# Side-chain swaps in a minibinder against a phosphatidylglycerol/phosphatidylinositol transfer protein

The target was the phosphatidylglycerol/phosphatidylinositol transfer protein from Mucoraceae.

Target sequence: MIFKLQNLIWSSLLILLTNNVLAEESNVKVSYCGSDNDILSIQELSFEPEFIQPGDDVMIYGSGSLSKDISLGTKIEVVLKYGGTDYYKTTIDYCSFVLEKEIDGDLQCPVHEGALEVAQKVTIPKNIAKGVYTLHLQGKTDEGESIGCADLQATF

Starting binder sequence: ENFFESTMSGGLPGSEEAAIDFPMFMLDVVLALFGIDINSKNEKQKKAVKEVREEHKEKMKKLYKESQ

The predicted pose of the binder on its target:
Amino acid sequence: MIFKLQNLIWSSLLILLTNNVLAEESNVKVSYCGSDNDILSIQELSFEPEFIQPGDDVMIYGSGSLSKDISLGTKIEVVLKYGGTDYYKTTIDYCSFVLEKEIDGDLQCPVHEGALEVAQKVTIPKNIAKGVYTLHLQGKTDEGESIGCADLQATF
Amino acid sequence: ENFFESTMSGGLPGSEEAAIDFPMFMLDVVLALFGIDINSKNEKQKKAVKEVREEHKEKMKKLYKESQ
Repeated sequence: MIFKLQNLIWSSLLILLTNNVLAEESNVKVSYCGSDNDILSIQELSFEPEFIQPGDDVMIYGSGSLSKDISLGTKIEVVLKYGGTDYYKTTIDYCSFVLEKEIDGDLQCPVHEGALEVAQKVTIPKNIAKGVYTLHLQGKTDEGESIGCADLQATF
Repeated sequence: ENFFESTMSGGLPGSEEAAIDFPMFMLDVVLALFGIDINSKNEKQKKAVKEVREEHKEKMKKLYKESQ
């Protein structure tokens, strides 16, 4: 009977060690800061792989649905934080940008209600200072309605 | 027209290259999420994306200098 208890201890320790060793490391976090009333219902916003390194390519996957059309005057607020301090901010006039630059894409202006999916490769810079980076994205209509809100965090 | 109303300030990462390259990556992430084909093989689309990136990079260099 004593040997059976020792085997249980070793088995439990092995399970804990293997779980810790096999645990996938991630340096990317995605969180949502919107509400249920947002025009965009985000279903997925993810990175592949979830452990990203300077100079790597990463696949970005996004999906969701719009409850109504997105039209002229839509603004995208972008805030980049380093270590918790805002260091770069930009506001994008989405429709004016897309229309004047003659840039084509799946999301044209107006962006029609319904399902949205994106999957694209992006390259991570080779020169990244160590620290925590947070990308805050928030969309609002010309009338001030909330479209969506997400925070993307990476630690290097 | 200026479609990007941008500012740069505060605790900047490391070197000028590091402080500019990450906002450039952020632009790529934003364009990708809006369904803009940033990896297009179509020559017209490649030129348009390249021009946007070059314009944004020059703006970041200017903002970096002004933040010093």

All structures and outcome labels in this document came from computational predictions of the interface, not from experimental measurements.

## The binder strand and its flanking loops

The starting design served as the initial reference, and the first variant carried F3L+E5Q. Binder F3 had lain against target S96, F97, E100 and K101, and binder F3 and E5 had formed backbone hydrogen bonds with target D93 and T91, respectively. The pair was predicted to be neutral and was not kept. L3 retained only the F97 and K101 contacts, while Q5 preserved the T91 bond, presumably because that bond involved only main-chain atoms.

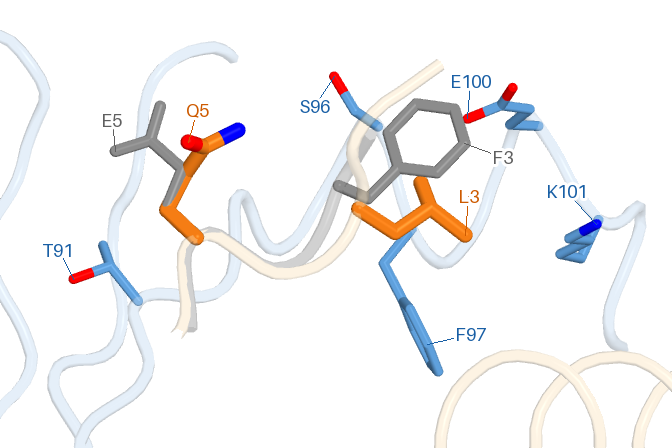
F3L+E5Q is shown with target T91, S96, F97, E100 and K101, with old side chains in gray, new ones in orange and target residues in blue. In every panel, a dashed line is a polar contact in that particular model; only those that persist from model to model count as bonds in the text.

S9L+D21S replaced a serine whose backbone paired with target Y87 and an aspartate resting on target P125. Predicted affinity was essentially unchanged, and the reference stood. L9 added contacts with target D86, Y87 and K89, and S21 reached target N127. Binder P13, however, left target Y87 and Y133, which may have offset these gains.

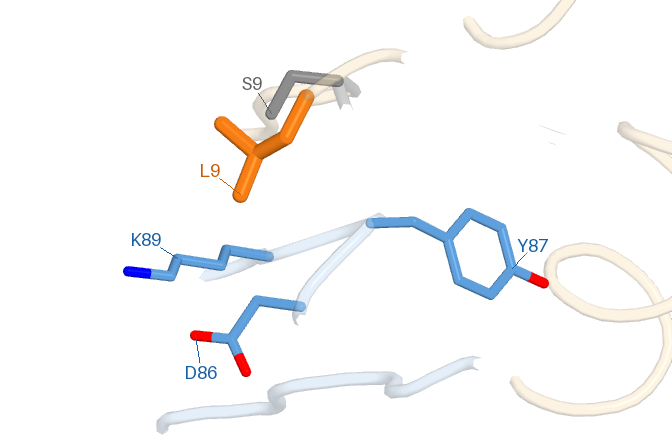
S9L is shown beside target D86, Y87 and K89.

In the strand, F4L+E5V removed a ring that met target I92 and F97, along with the glutamate paired with target T91. The predicted effect was negligible, and neither swap was retained. L4 only grazed target T90 and T91, and V5 target K89. The contacts did not explain why such losses were tolerated.

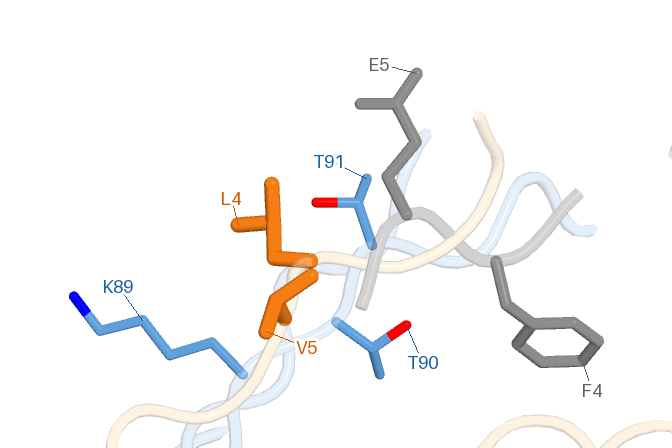
F4L+E5V is shown with target K89, T90 and T91, the old binder superposed on the new pose.

## The first helix and neighboring loops

A18Q+D21M+D37T altered the aspartate on target P125 and two loosely engaged binder residues, A18 near target Y87, N127 and A129, and D37 near target D104 and Q120. The combination was predicted to be neutral and was set aside. Q18 hydrogen-bonded to target N127, M21 stayed on P125 and T37 met Q120. Losses elsewhere, including that between binder L33 and target L45, possibly balanced the additions.

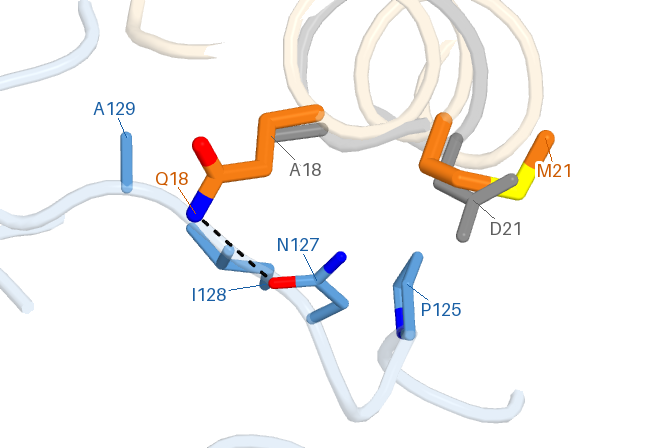
A18Q+D21M is shown with target P125, N127, I128 and A129.

L12A+D37N shortened a loop leucine lying on target Y87 and removed the charge from the same peripheral D37. Predicted affinity stayed level, leaving the reference in place. A12 still touched Y87, binder M8 joined it there, and N37 formed a backbone hydrogen bond with target D104. A large side chain thus appeared unnecessary at position 12.

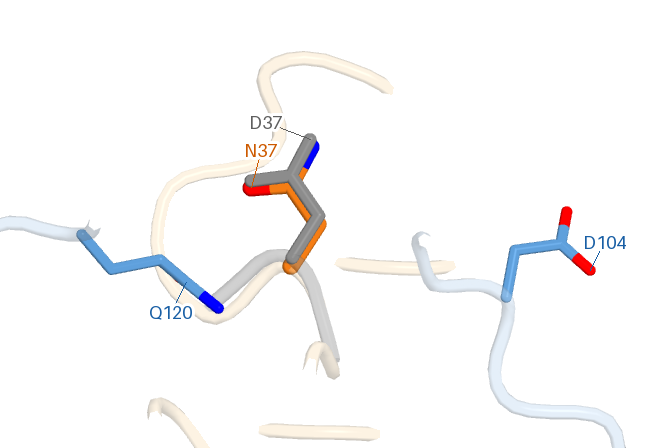
D37N is shown with target D104 and Q120.

The single swap E17H changed a helix glutamate that hydrogen-bonded to target N127. It had no appreciable predicted effect and was dropped. H17 made only glancing contact with N127, suggesting that this hydrogen bond contributed little, as is common where water competes for polar groups.

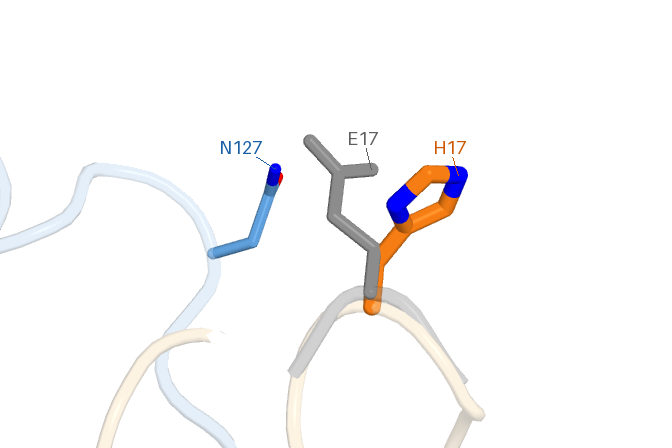
E17H is shown next to target N127.

F34L exchanged an aromatic residue at the end of the first helix, where it had contacted target I76 and Y94. The swap was predicted to be beneficial, and this variant became the reference. L34 kept both partners and added a hydrogen bond from its backbone to Y94, while binder V30 gained target V78 and binder M8 gained target Y88. The smaller leucine may have let the helix settle more closely into this hydrophobic surface.

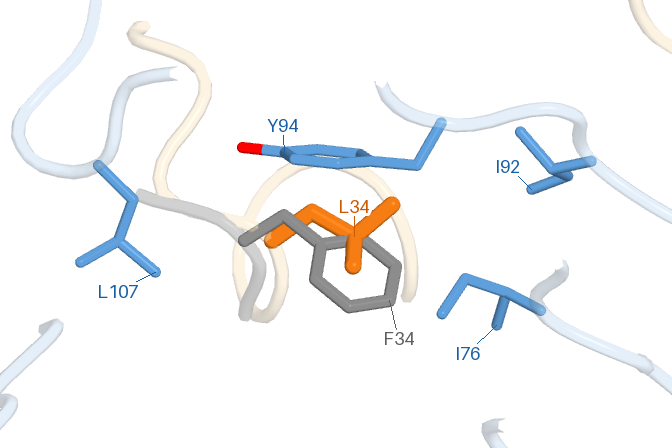
F34L is shown among target I76, I92, Y94 and L107.

## The target strand around Y87 and the helix around F97

F3Y+S9I+M26I involved three sites. In the reference, binder F3 lay along target S96, F97, E100 and K101, S9 hydrogen-bonded to target D86 and Y87, and M26 touched target L80 and L135. Predicted affinity was higher, and all three swaps were carried forward. Y3 and I26 kept their predecessors' partners, and I9 leaned on D86 and Y87 with its backbone pairing intact. The less flexible isoleucine may have suited the hydrophobic site at position 26, but no swap could be credited alone.

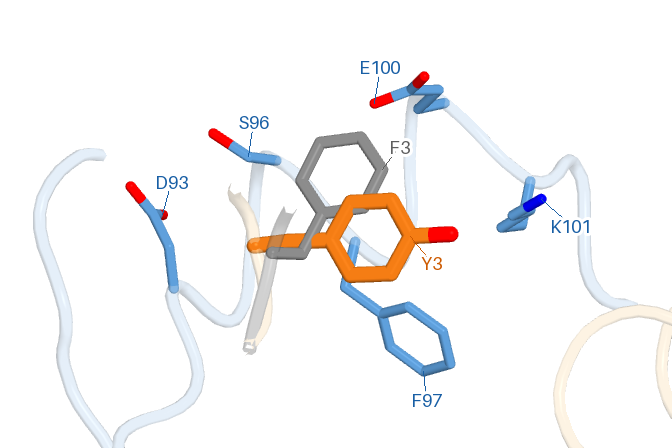
F3Y is shown with target D93, S96, F97, E100 and K101.

Next came E5Q+E17I+A48K. Binder E5 was paired with target T91, whereas E17 now only brushed target N127, as A48 did target K101 and I103. The predicted effect was negative, so the reference was retained. Q5 kept its pairing, I17 met N127 and K48 formed a salt bridge with target E102, but backbone hydrogen bonds from binder E1 to target E100 and from binder A32 to target Q120 disappeared. Because E5Q had been tolerated earlier, the other two swaps were the likelier causes.

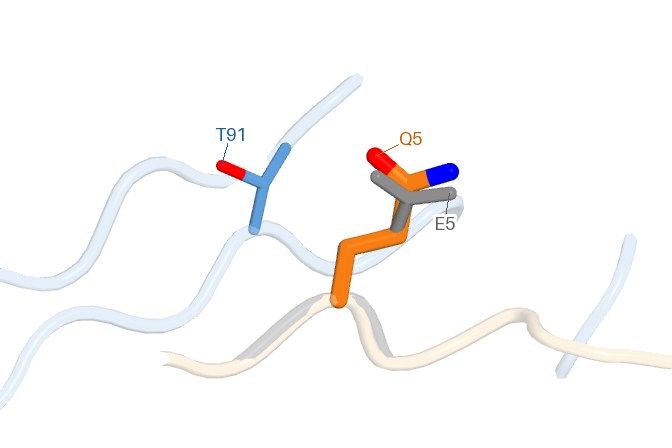
E5Q is shown opposite target T91.

G11L placed a side chain on a loop glycine that had marginal contact with target Y82 and Y87. Predicted affinity was lower, and the swap was discarded. L11 scarcely reached Y87, and although neighboring loop residues gained contacts, binder F22 lost target F156. Glycine may have allowed a loop conformation that leucine could not readily adopt.

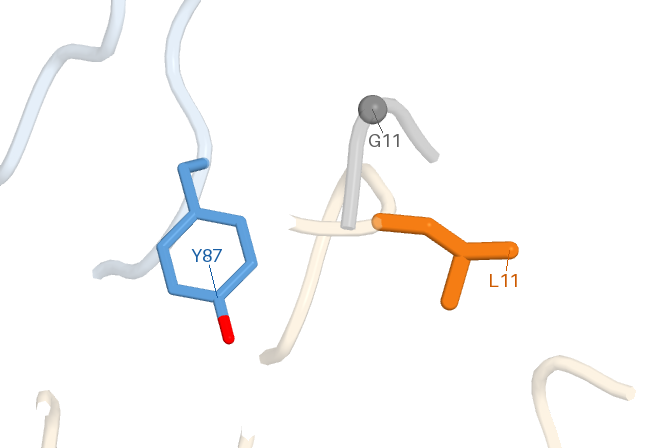
G11L is shown near target Y87, the old binder superposed on the new pose.

M8L+I9A changed a methionine that only skimmed target Y87 and Y88 and the isoleucine against target D86 and Y87. The predicted effect was positive, making this variant the new reference. L8 engaged both tyrosines, and A9 kept its backbone pairing with Y87. Binder F22 and I26 also gained contact with target Y87 and Y88, respectively. Together, the swaps plausibly improved the nonpolar enclosure of the two rings.

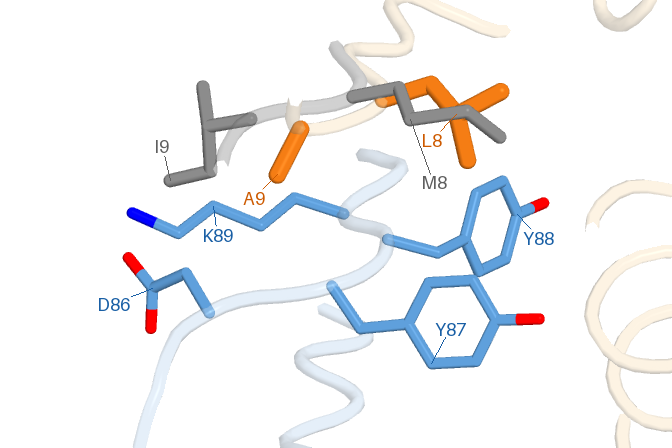
M8L+I9A is shown with target D86, Y87, Y88 and K89.

A32L+A48P replaced an alanine in each helix. Binder A32 had touched target Q120 and bonded to it through the backbone, while A48 lay at the fringe of target K101 and I103. The variant was predicted to be strongly deleterious and was not adopted. L32 stayed against Q120 without the hydrogen bond, P48 had no persistent partner, and binder Y3 lost its packing with target E100 and K101. Proline, which lacks an amide hydrogen, may have disrupted the second helix, although crowding by L32 was also possible.

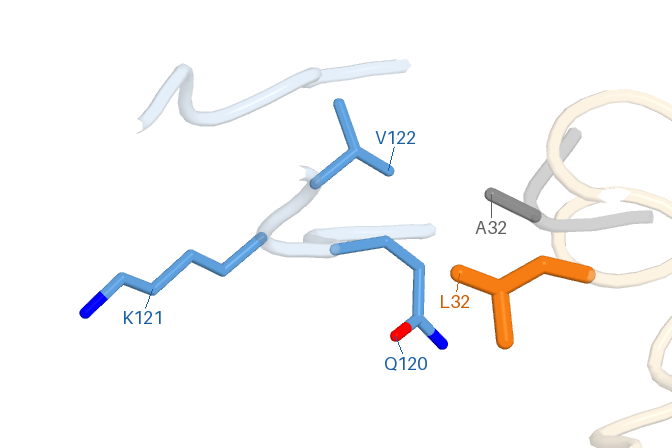
A32L is shown with target Q120, K121 and V122.

In Y3S+E5L+L12G, the outgoing tyrosine had hydrogen-bonded to target D93 and K101 and covered the helix around target F97. Binder E5 had paired with target T91, and L12 had touched target Y87. Predicted affinity was far lower, and the reference stood. None of the new residues held a stable contact, and binder F4 lost target I92 and F97. The N-terminal segment seemed to have loosened, perhaps through the combined loss of a hydrophobic anchor and added loop flexibility.

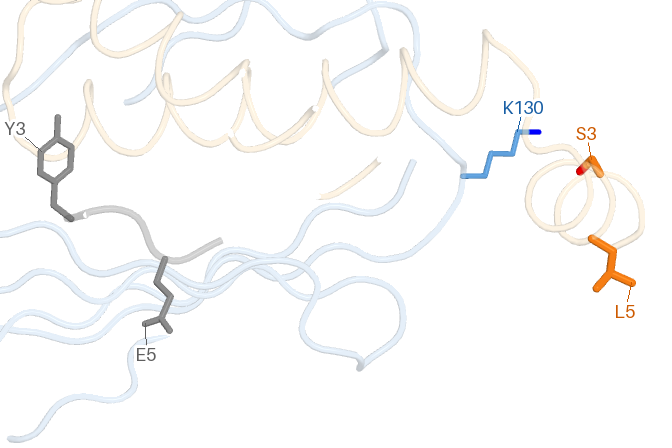
Y3S+E5L is shown with target K130, the old binder superposed on the new pose.

## The two binder helices and the target sheet

A19V+N39V altered an alanine whose backbone bonded to target Y87 and an asparagine that bonded to the backbone of target K121. The pair was predicted to be deleterious and was not kept. V19 added side-chain contact with Y87, but V39 found no lasting partner, and binder A32 lost its hydrogen bond to target Q120. Valine's inability to replace the asparagine's polar interaction was one plausible cause.

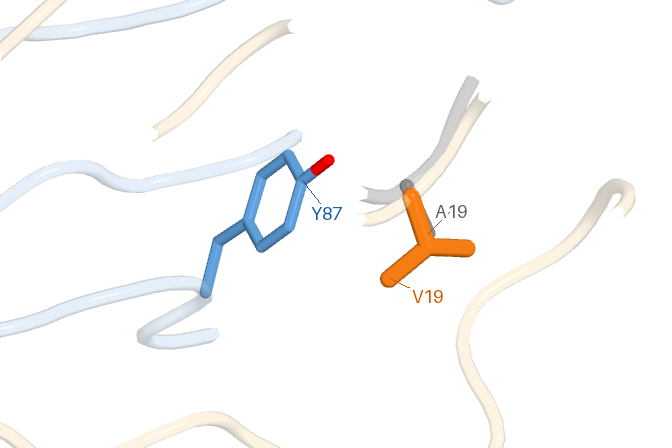
A19V is shown beside target Y87.

L12P+I26F+K44H changed the leucine on target Y87, the isoleucine among target L80, Y88 and L135, and a lysine salt-bridged to target E102. A large negative effect was predicted, and the swaps were dropped. P12 touched target Y82 and Y87, F26 retained L80 and L135 but not Y88, and H44 bonded to the E102 backbone in place of the salt bridge. Binder A9 and F22 also lost packing with target Y87. The bulky ring at position 26 may have disturbed this cluster, though its effect was not isolated.

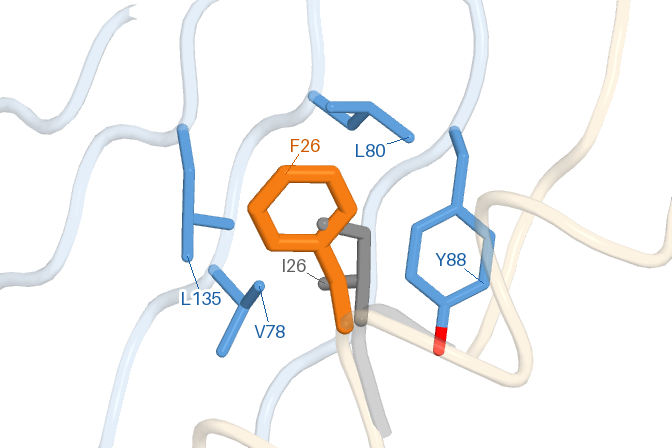
I26F is shown among target V78, L80, Y88 and L135.

A18E+A19Q+I26M replaced that same isoleucine, together with the alanines touching target N127 and bonded to target Y87. Predicted affinity was much lower, leaving the reference unchanged. E18 extended to target I128 and A129, and Q19 kept the backbone bond, but M26 lacked the contact with target Y88 and binder F22 again left Y87. This was consistent with a preference for isoleucine at position 26, although the two polar swaps could also have contributed.

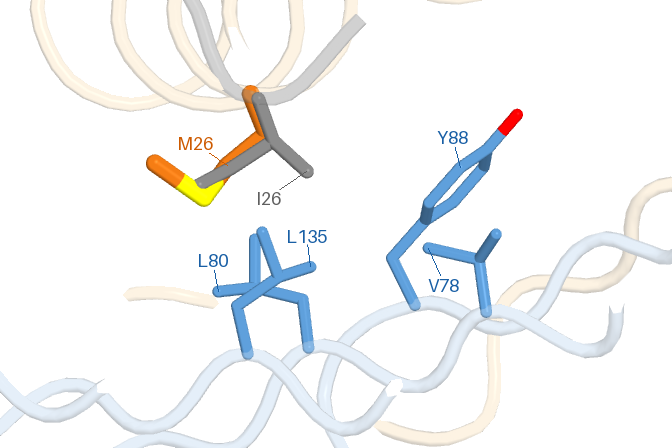
I26M is shown among target V78, L80, Y88 and L135.

Y3V+F22L removed two aromatic rings, one lying along target S96, F97, E100 and K101, the other among target L80, Y87, I128, Y133 and F156. The variant was predicted to be neutral and was not carried forward. V3 retained S96, F97 and the backbone bond with target D93, and L22 retained L80, Y87 and Y133. Smaller hydrophobic residues apparently preserved enough of both sites.

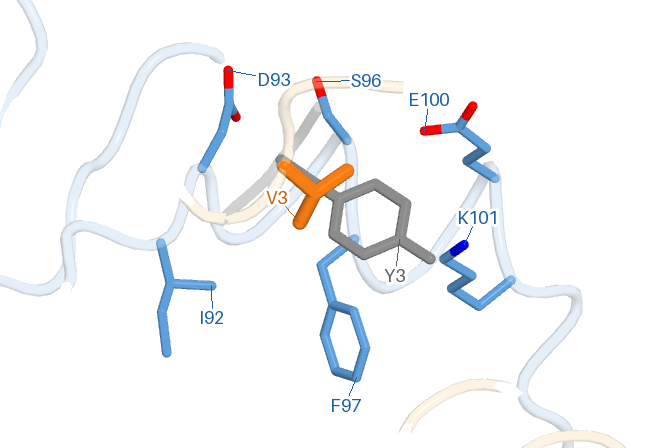
Y3V is shown with target I92, D93, S96, F97, E100 and K101.

M60F exchanged a methionine of the second helix that rested on target Y88. The swap was predicted to be strongly deleterious and was rejected. F60 still touched Y88, but binder H56 lost both its hydrogen bond and its packing with that tyrosine. The rigid ring probably interfered with an arrangement that flexible methionine had accommodated.

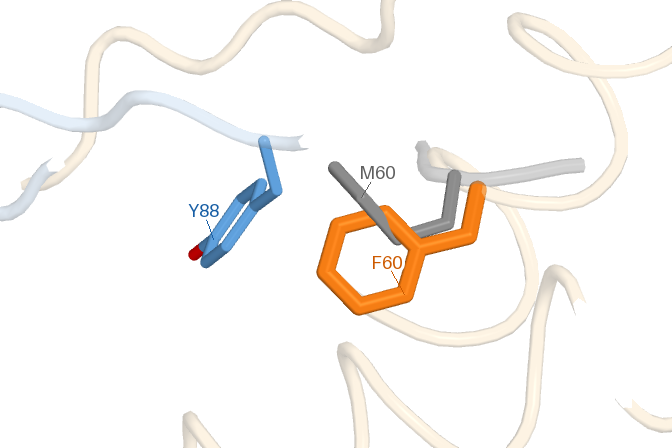
M60F is shown next to target Y88.

## The complete interface

The best design was the reference established by M8L+I9A. It differed from the start by F3Y+M8L+S9A+M26I+F34L, its predicted affinity was far higher, and its interface was modelled with confidence.

Final binder sequence: ENYFESTLAGGLPGSEEAAIDFPMFILDVVLALLGIDINSKNEKQKKAVKEVREEHKEKMKKLYKESQ

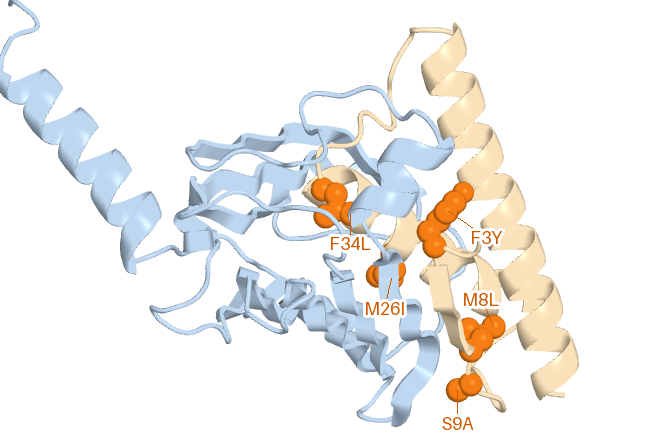
The whole final complex is shown with the target in pale blue, the binder in pale orange and side chains that differ from the start as orange spheres.

The predictions favored a binder that paired its backbone with target Y87, K89, T91 and D93 and laid a hydrophobic helix across the target sheet through binder F22, F25, I26, V29, V30, L33 and L34. Leucine at 34 was the only benefit isolated by a single swap. Around target Y87 and Y88, the favored combination was binder L8, A9 and I26, with a flexible M60 beside the hydrogen-bonding H56. Binder positions 3 and 22 accepted aromatic or aliphatic side chains. Glycine was preferred to leucine at 11, and combined swaps tentatively supported keeping alanine at 32 and 48, asparagine at 39 and lysine at 44.

The predictions disfavored phenylalanine at binder position 60 and, less certainly, phenylalanine or methionine at 26, proline within the second helix, and stripping side chains from positions 3 and 12 together. Variants that added contacts near target N127, D104 or E102 brought no predicted gain. Overall, the models appeared to reward the close fit of moderately sized hydrophobic side chains more than added bulk or additional polar bonds.